The target is a DUF3846 domain-containing protein: MKGILIEPGKDPVVTTLPDTLQGMEALLQCPCEQKVLPRTPAVLVYAIYGKGLNRTYRGQPIYGTILCYGWRNNRFQPLSKDLQAEMLDRLKDTEVRV

The starting binder is an antibody Fv, numbered sequentially along each chain: VH: QVQLQESGPGLVKPSETLSLTCTVSGFSASNYVVHWVRQAPGKGLEWLGVITLTQRAYYNTPFTSRLTISVDTSKNQFSLKLSSVTAADTAVYYCARNDWGTLDHWGQGTLVTVSS VL: EIVLTQSPDFQSVTPKEKVTITCRASQSVETALHWYQQKPDQSPKLLIKHASILQSGIPSRFSGSGSGTDFTLTINSLEAEDAATYYCQQSFGLPFTFGQGTKLEIK

Predicted starting complex, target first:
Amino acid sequence: MKGILIEPGKDPVVTTLPDTLQGMEALLQCPCEQKVLPRTPAVLVYAIYGKGLNRTYRGQPIYGTILCYGWRNNRFQPLSKDLQAEMLDRLKDTEVRV
Amino acid sequence: QVQLQESGPGLVKPSETLSLTCTVSGFSASNYVVHWVRQAPGKGLEWLGVITLTQRAYYNTPFTSRLTISVDTSKNQFSLKLSSVTAADTAVYYCARNDWGTLDHWGQGTLVTVSS
Amino acid sequence: EIVLTQSPDFQSVTPKEKVTITCRASQSVETALHWYQQKPDQSPKLLIKHASILQSGIPSRFSGSGSGTDFTLTINSLEAEDAATYYCQQSFGLPFTFGQGTKLEIK
Repeated sequence: MKGILIEPGKDPVVTTLPDTLQGMEALLQCPCEQKVLPRTPAVLVYAIYGKGLNRTYRGQPIYGTILCYGWRNNRFQPLSKDLQAEMLDRLKDTEVRV
Repeated sequence: QVQLQESGPGLVKPSETLSLTCTVSGFSASNYVVHWVRQAPGKGLEWLGVITLTQRAYYNTPFTSRLTISVDTSKNQFSLKLSSVTAADTAVYYCARNDWGTLDHWGQGTLVTVSS
Repeated sequence: EIVLTQSPDFQSVTPKEKVTITCRASQSVETALHWYQQKPDQSPKLLIKHASILQSGIPSRFSGSGSGTDFTLTINSLEAEDAATYYCQQSFGLPFTFGQGTKLEIK
């Protein structure tokens, strides 16, 4: 399904991502967790432990590859084009500093 | 109003299986990662394991042969079973919710005593 | 496994003093290091996350610093209610590990 891939040290990219948690864990090669964004129909999926600092989002450091999907009714959804643009803008301000 | 509550028997006999339940409210067990941690009386914190969103469990090395962590998402409950217990397994057992690698919400803990 | 070593194990302190507790990791954990306070008969309470970020609802007299292997928890002006055991925890890799704890008492 259409989502955003954010790899450490790379710009966010809109691409086709796995549509199951098992596929997301296979892509991340780590056990993952999810965080539903406040007031946004989107969710971040990322590793439960931190290797390779990627981004700081709202003061929160995130390690490893980050996946961003749409979120509705407790289900992953493709990102709409409007939501893709919004999330790309939000994620550009998460520069990592080590 | 995120809450986690551990429950189970306070006393378990040596060689038997310790069974605990963590009932959660204010969030869905299908959407959050939960860890188990224990603390022997007067000792430090010991990480036991974690269950992920795919219901796969990861265990601390000393427990890989004796520990089972599971989740029943329909009941909003996590479970821990520790087999072949000894007096060294006497501890307060906690469940805790993961938030970006922190344990930001803990249950109150439940004391399990292993004694004849 | 990543070993966390705290120093000191125990400290008796006077109110209003600055208190420093250290945590050393056996390998770099980047900033994936967190601090907890535990009072007798209570669950641990998250104080500082990701080395230096103050958890919501925690008094500003608590602060954290460090990256890589060396980390510090500071209580800028100790209050009586801060008597507790303090633990560091890493989330850089599984298994998660805790330091052995630092017990603070009031003189």

The site spans target strands, loops and part of a helix. Heavy-chain Trp100 lies against target Lys35, Tyr46, Gln60 and Ile62, heavy-chain Asp99 forms a salt bridge with target Lys35, and CDR-H2 reaches the helix. The light chain covers the target's Tyr49 to Gly52 loop, Pro61 and Tyr63.

All structures and binding effects are computed and would need confirmation by experiment. Each step is compared with the parent sequence, the best design up to that point.

## Step 1: light-chain K49T

Computationally, the K49T binder binds comparably to the parent sequence. This framework lysine only grazes target Gln60, whereas threonine hydrogen-bonds to it. The bond brings no evident advantage, and lysine stays.

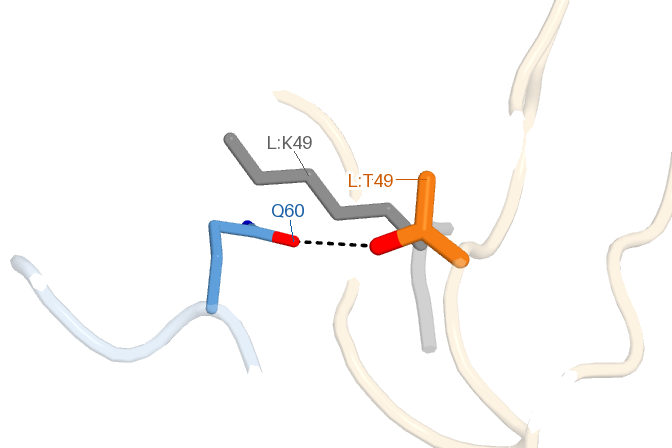
Light-chain K49T beside target Gln60, with the old side chain gray, the new one orange and target residues blue. Throughout, dashed lines are the polar contacts of just the one model drawn; a bond that most other predictions lack is treated as absent in the text.

## Step 2: heavy-chain T54S

With T54S installed, the binder is predicted to be equivalent. Serine keeps the hydrogen bond to target Glu25 and the contacts with Leu21 and Gln22, losing the packing against Glu25. Threonine is retained, though its methyl group appears dispensable.

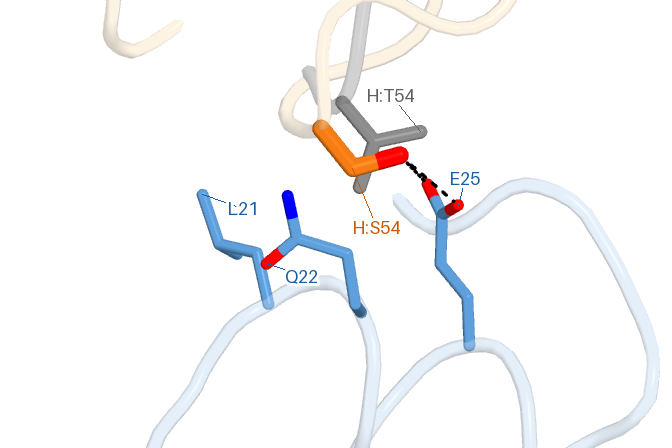
Heavy-chain T54S with target Leu21, Gln22 and Glu25.

## Step 3: light-chain G93L

If tested, G93L is expected to come out level with the parent sequence. Leucine, like glycine, only brushes target Tyr49, so the added bulk seems to find no useful surface. Glycine stays.

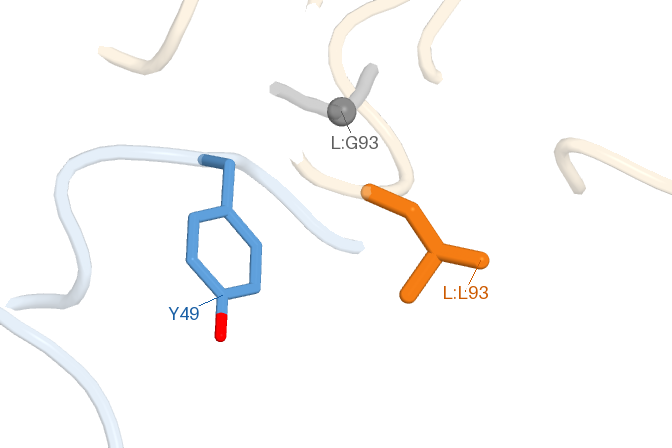
Light-chain G93L near target Tyr49.

## Step 4: heavy-chain L53Y

For the L53Y variant, predicted binding weakens. Leucine rests against target Glu33 and Gln34; tyrosine also reaches Cys32 and hydrogen-bonds to the target backbone. However, light-chain Ser91 and Phe92 lose contact with target Gly50, suggesting that the larger ring shifts the binder. Leucine is kept.

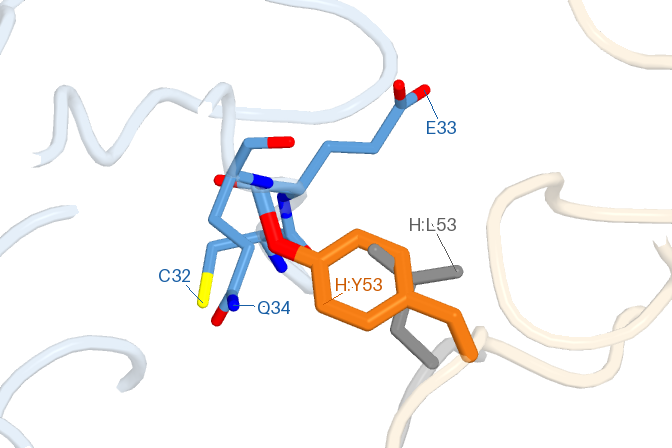
Heavy-chain L53Y with target Cys32, Glu33 and Gln34, the old binder overlaid on the new pose.

## Step 5: heavy-chain V33S

Assessed computationally, V33S performs like the parent sequence. Serine exchanges valine's nonpolar contact with target Ile48 for hydrogen bonding to Glu33, while heavy-chain Trp100 loses its backbone bond to that glutamate. Gains and losses appear to cancel, and valine remains.

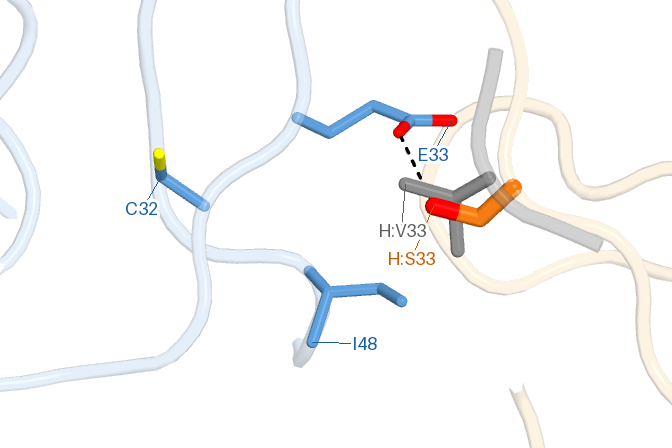
Heavy-chain V33S with target Cys32, Glu33 and Ile48.

## Step 6: heavy-chain Y58N

In the model, the Y58N binder binds about as well as the parent sequence. Tyrosine lies against target Pro31, which asparagine scarcely reaches, so this ring contact probably contributes little. The substitution is not adopted.

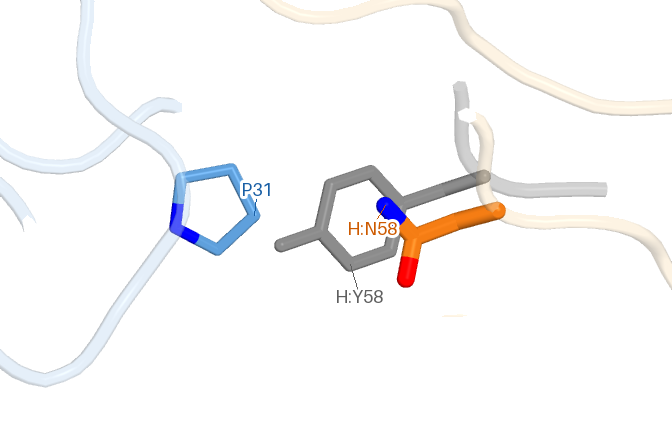
Heavy-chain Y58N near target Pro31.

## Step 7: heavy-chain N31F

With N31F installed, the binder is predicted to be superior. Asparagine makes only glancing contact with target Gln34 and Asn74, whereas phenylalanine settles against Trp71 and Asn74. Covering the tryptophan with an aromatic ring plausibly supplies the gain. N31F enters the parent sequence.

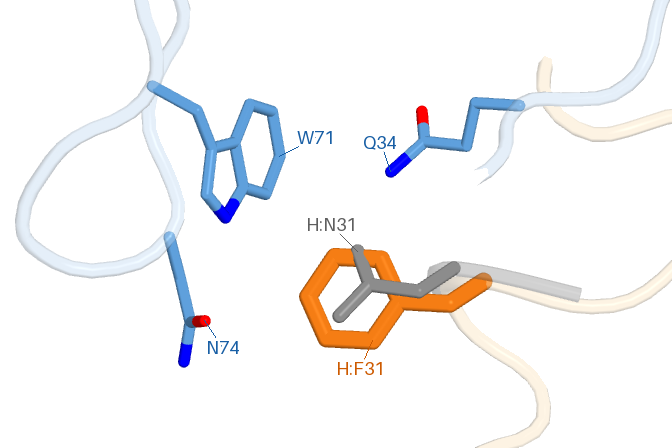
Heavy-chain N31F with target Gln34, Trp71 and Asn74.

## Step 8: heavy-chain L53K

L53K is expected to fall behind the parent sequence. Lysine still meets target Leu21 and hydrogen-bonds to Gln34, but gives up leucine's packing against Glu33 and Gln34. Neighboring contacts also rearrange, with heavy-chain Trp100 releasing target Glu33 and Gln60. As with tyrosine, new hydrogen bonding seems not to replace the fit of leucine, which stays.

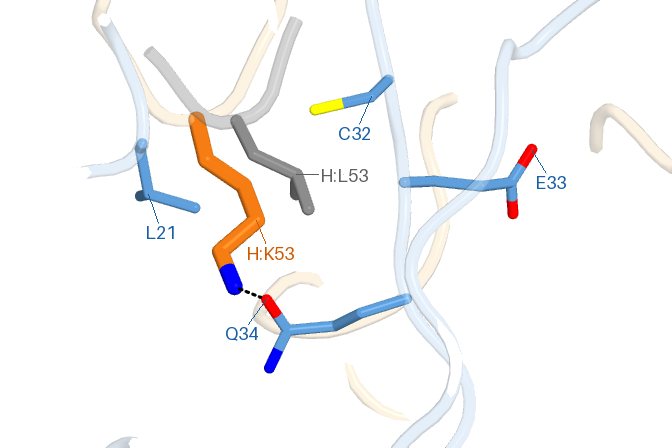
Heavy-chain L53K with target Leu21, Glu33 and Gln34.

## Step 9: light-chain H50I

For the H50I variant, computed binding strength drops. Isoleucine preserves histidine's contact with target Pro61 and adds Gln60, so the contacts do not explain the loss. Histidine is retained.

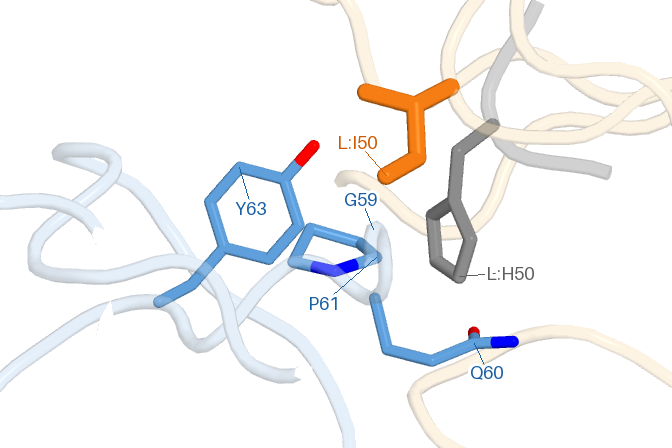
Light-chain H50I with target Gln60, Pro61 and Tyr63.

## Step 10: heavy-chain F31D

As modelled, F31D underperforms the parent sequence. Aspartate hydrogen-bonds to target Gln34 but abandons Trp71 and Asn74, and backbone bonds from heavy-chain Trp100 and light-chain Ser91 disappear. A small charged group appears a poor replacement for the ring, which is kept.

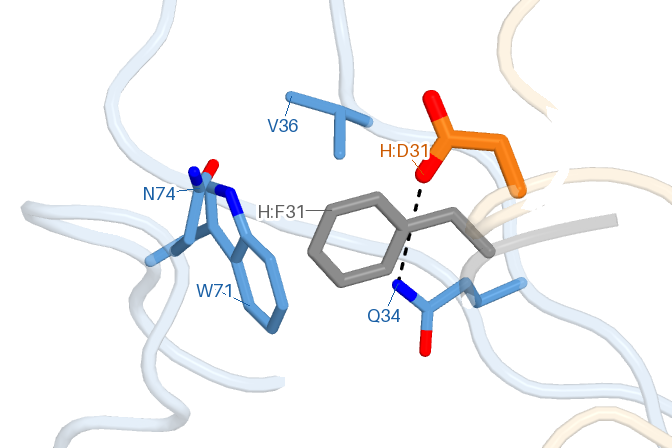
Heavy-chain F31D with target Gln34, Trp71 and Asn74.

## Step 11: light-chain F96M

Computationally, the F96M binder matches the parent sequence. Phenylalanine now only skims target Ile48 and Tyr49, and methionine skims Ile48 alone, so little seems at stake. Phenylalanine stays.

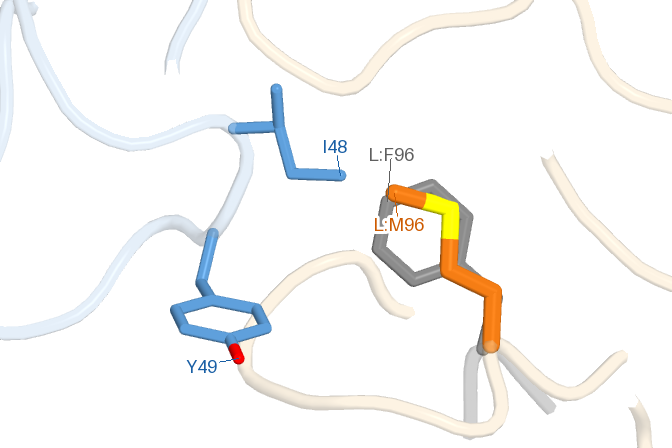
Light-chain F96M near target Ile48 and Tyr49.

## Step 12: light-chain K49T

With K49T added to the N31F background, the binder is predicted to be equivalent. Threonine again turns a marginal contact with target Gln60 into a hydrogen bond, and is not carried forward.

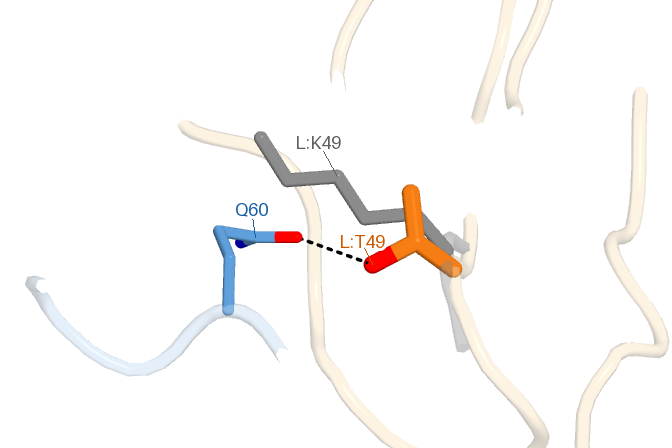
Light-chain K49T beside target Gln60.

## Step 13: heavy-chain T54D

If tested, T54D is expected to trail the parent sequence. Aspartate loses contact with target Gln22 and puts a negative charge beside Glu25, where threonine forms a hydrogen bond. Heavy-chain Arg56 gains a salt bridge to that glutamate, apparently without compensating. Since serine is tolerated, charge repulsion is the likely cause, and threonine remains.

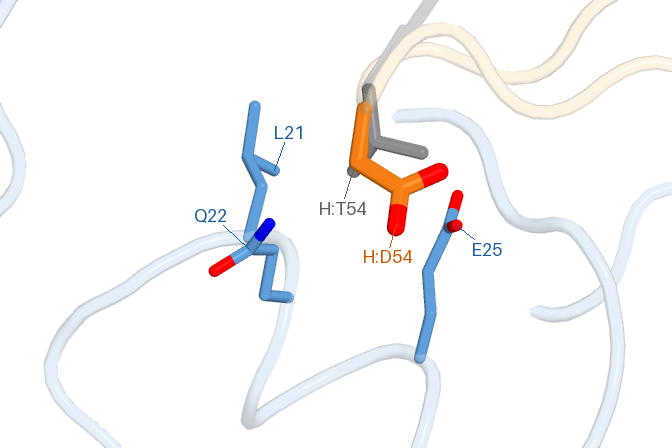
Heavy-chain T54D with target Leu21, Gln22 and Glu25.

## Step 14: heavy-chain V34G

For the V34G variant, predicted binding strengthens. Neither valine nor glycine makes lasting contact with the target. Elsewhere, light-chain Glu30 gains contact with target Lys51, and heavy-chain Thr52 loses a hydrogen bond to target Glu25. These changes do not readily explain the gain, which may reflect an adjustment of CDR-H1. V34G is carried forward.

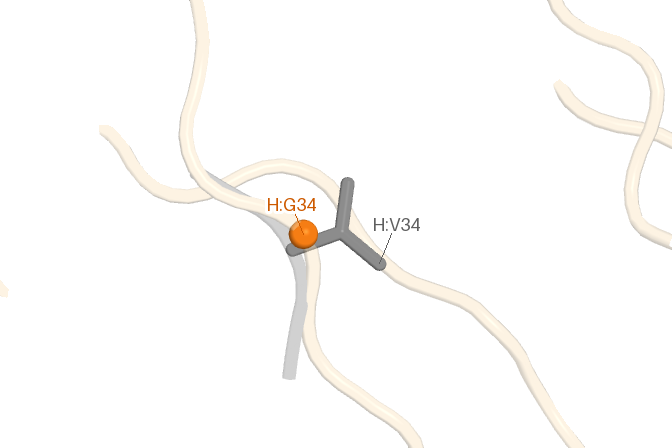
Heavy-chain V34G, with no target residue near enough to draw.

## Step 15: heavy-chain F31S

Assessed computationally, F31S underperforms the parent sequence. Serine leaves target Trp71 and Asn74 and finds no stable partner. Phenylalanine stays, and its advantage over asparagine, aspartate and serine suggests that this patch rewards a large nonpolar surface.

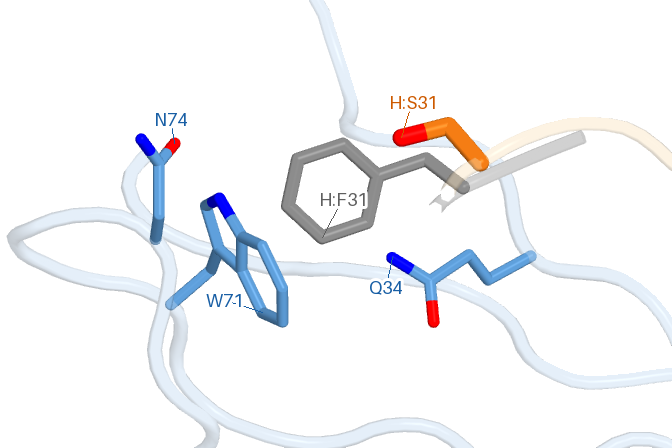
Heavy-chain F31S with target Gln34, Trp71 and Asn74.

## Step 16: light-chain L94V

In the model, the L94V binder binds less well than the parent sequence. Both side chains contact target Tyr49, but the light chain loses interactions elsewhere with target Gly50, Gln60 and Tyr63. The shorter valine may alter how that chain sits, and leucine is retained.

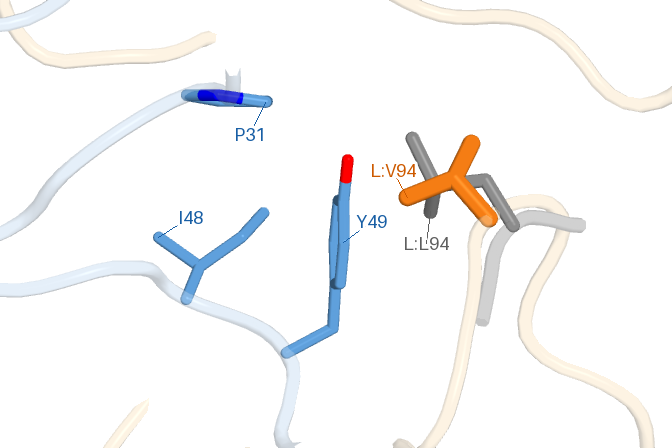
Light-chain L94V with target Pro31, Ile48 and Tyr49.

## Step 17: light-chain K49T

With K49T installed alongside heavy-chain N31F+V34G, the binder is predicted to be equivalent. Here lysine already hydrogen-bonds to target Gln60 and lies against it; threonine keeps just the bond. The parent sequence is unchanged.

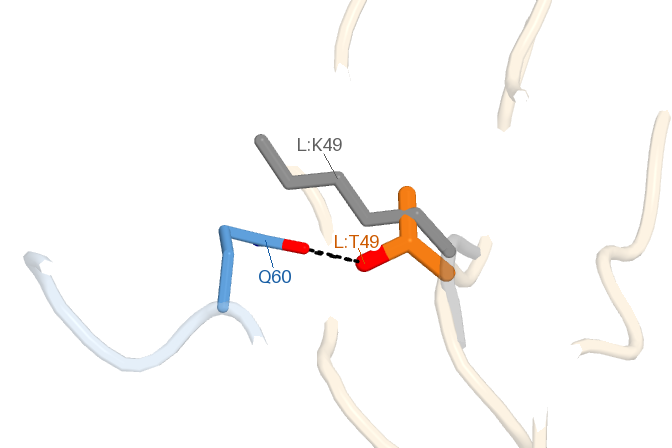
Light-chain K49T next to target Gln60.

## Step 18: heavy-chain N98Q

If tested, N98Q is expected to come out ahead of the parent sequence. Glutamine preserves asparagine's hydrogen bond to target Glu33 and also bonds to the backbone of Ile48, probably helped by its extra methylene. Heavy-chain Gly101 gains a backbone bond to target Glu33, and the light chain adds contacts with target Leu53 and Tyr63. N98Q is adopted.

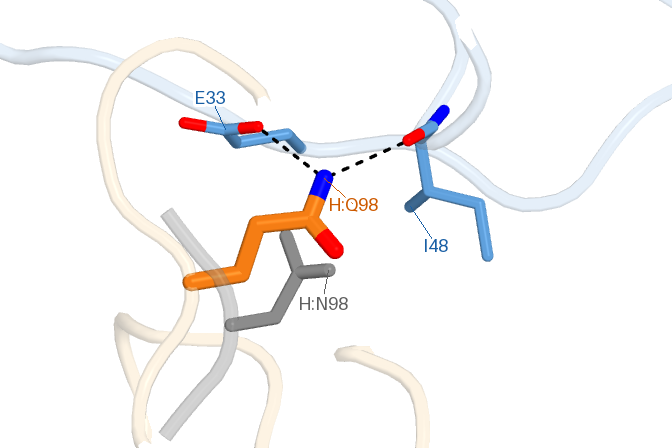
Heavy-chain N98Q with target Glu33 and Ile48.

## Final design and target preferences

The best design carries heavy-chain N31F+V34G+N98Q and is predicted to bind far better than the starting binder: VH: QVQLQESGPGLVKPSETLSLTCTVSGFSASFYVGHWVRQAPGKGLEWLGVITLTQRAYYNTPFTSRLTISVDTSKNQFSLKLSSVTAADTAVYYCARQDWGTLDHWGQGTLVTVSS VL: EIVLTQSPDFQSVTPKEKVTITCRASQSVETALHWYQQKPDQSPKLLIKHASILQSGIPSRFSGSGSGTDFTLTINSLEAEDAATYYCQQSFGLPFTFGQGTKLEIK

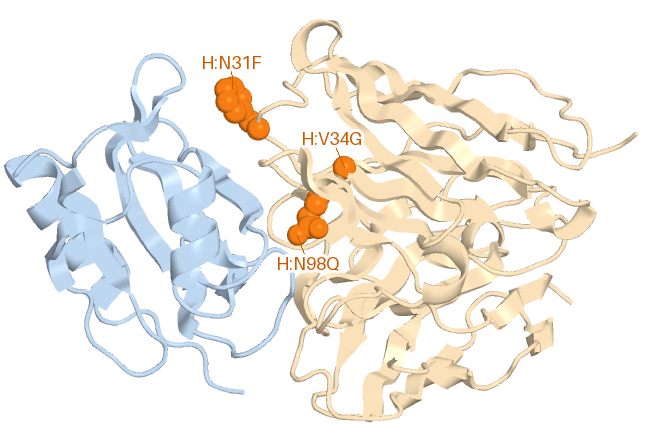
The final complex, with the target pale blue, the binder pale orange and heavy-chain N31F+V34G+N98Q as orange spheres.

The predictions favor an interface centered on CDR-H3, with glutamine at heavy-chain 98 linking target Glu33 to the Ile48 backbone. Beside it, heavy-chain Asp99 pairs with target Lys35 and heavy-chain Trp100 lies among target Tyr46, Tyr57 and Ile62, although no substitution tests either binder residue.

Around this core, they favor phenylalanine at heavy-chain 31 against target Trp71, leucine at heavy-chain 53, and a small neutral hydroxyl side chain at heavy-chain 54 facing target Glu25. Glycine at heavy-chain 34 appears to help indirectly. In the light chain, histidine is preferred to isoleucine at 50 and leucine to valine at 94, while positions 49, 93 and 96 tolerate the substitutions tried, as do heavy-chain 33 and 58.

The predictions disfavor small polar residues at heavy-chain 31, negative charge at heavy-chain 54, and tyrosine or lysine at heavy-chain 53. An added hydrogen bond is no assurance of stronger predicted binding, particularly when existing contacts are lost along with it.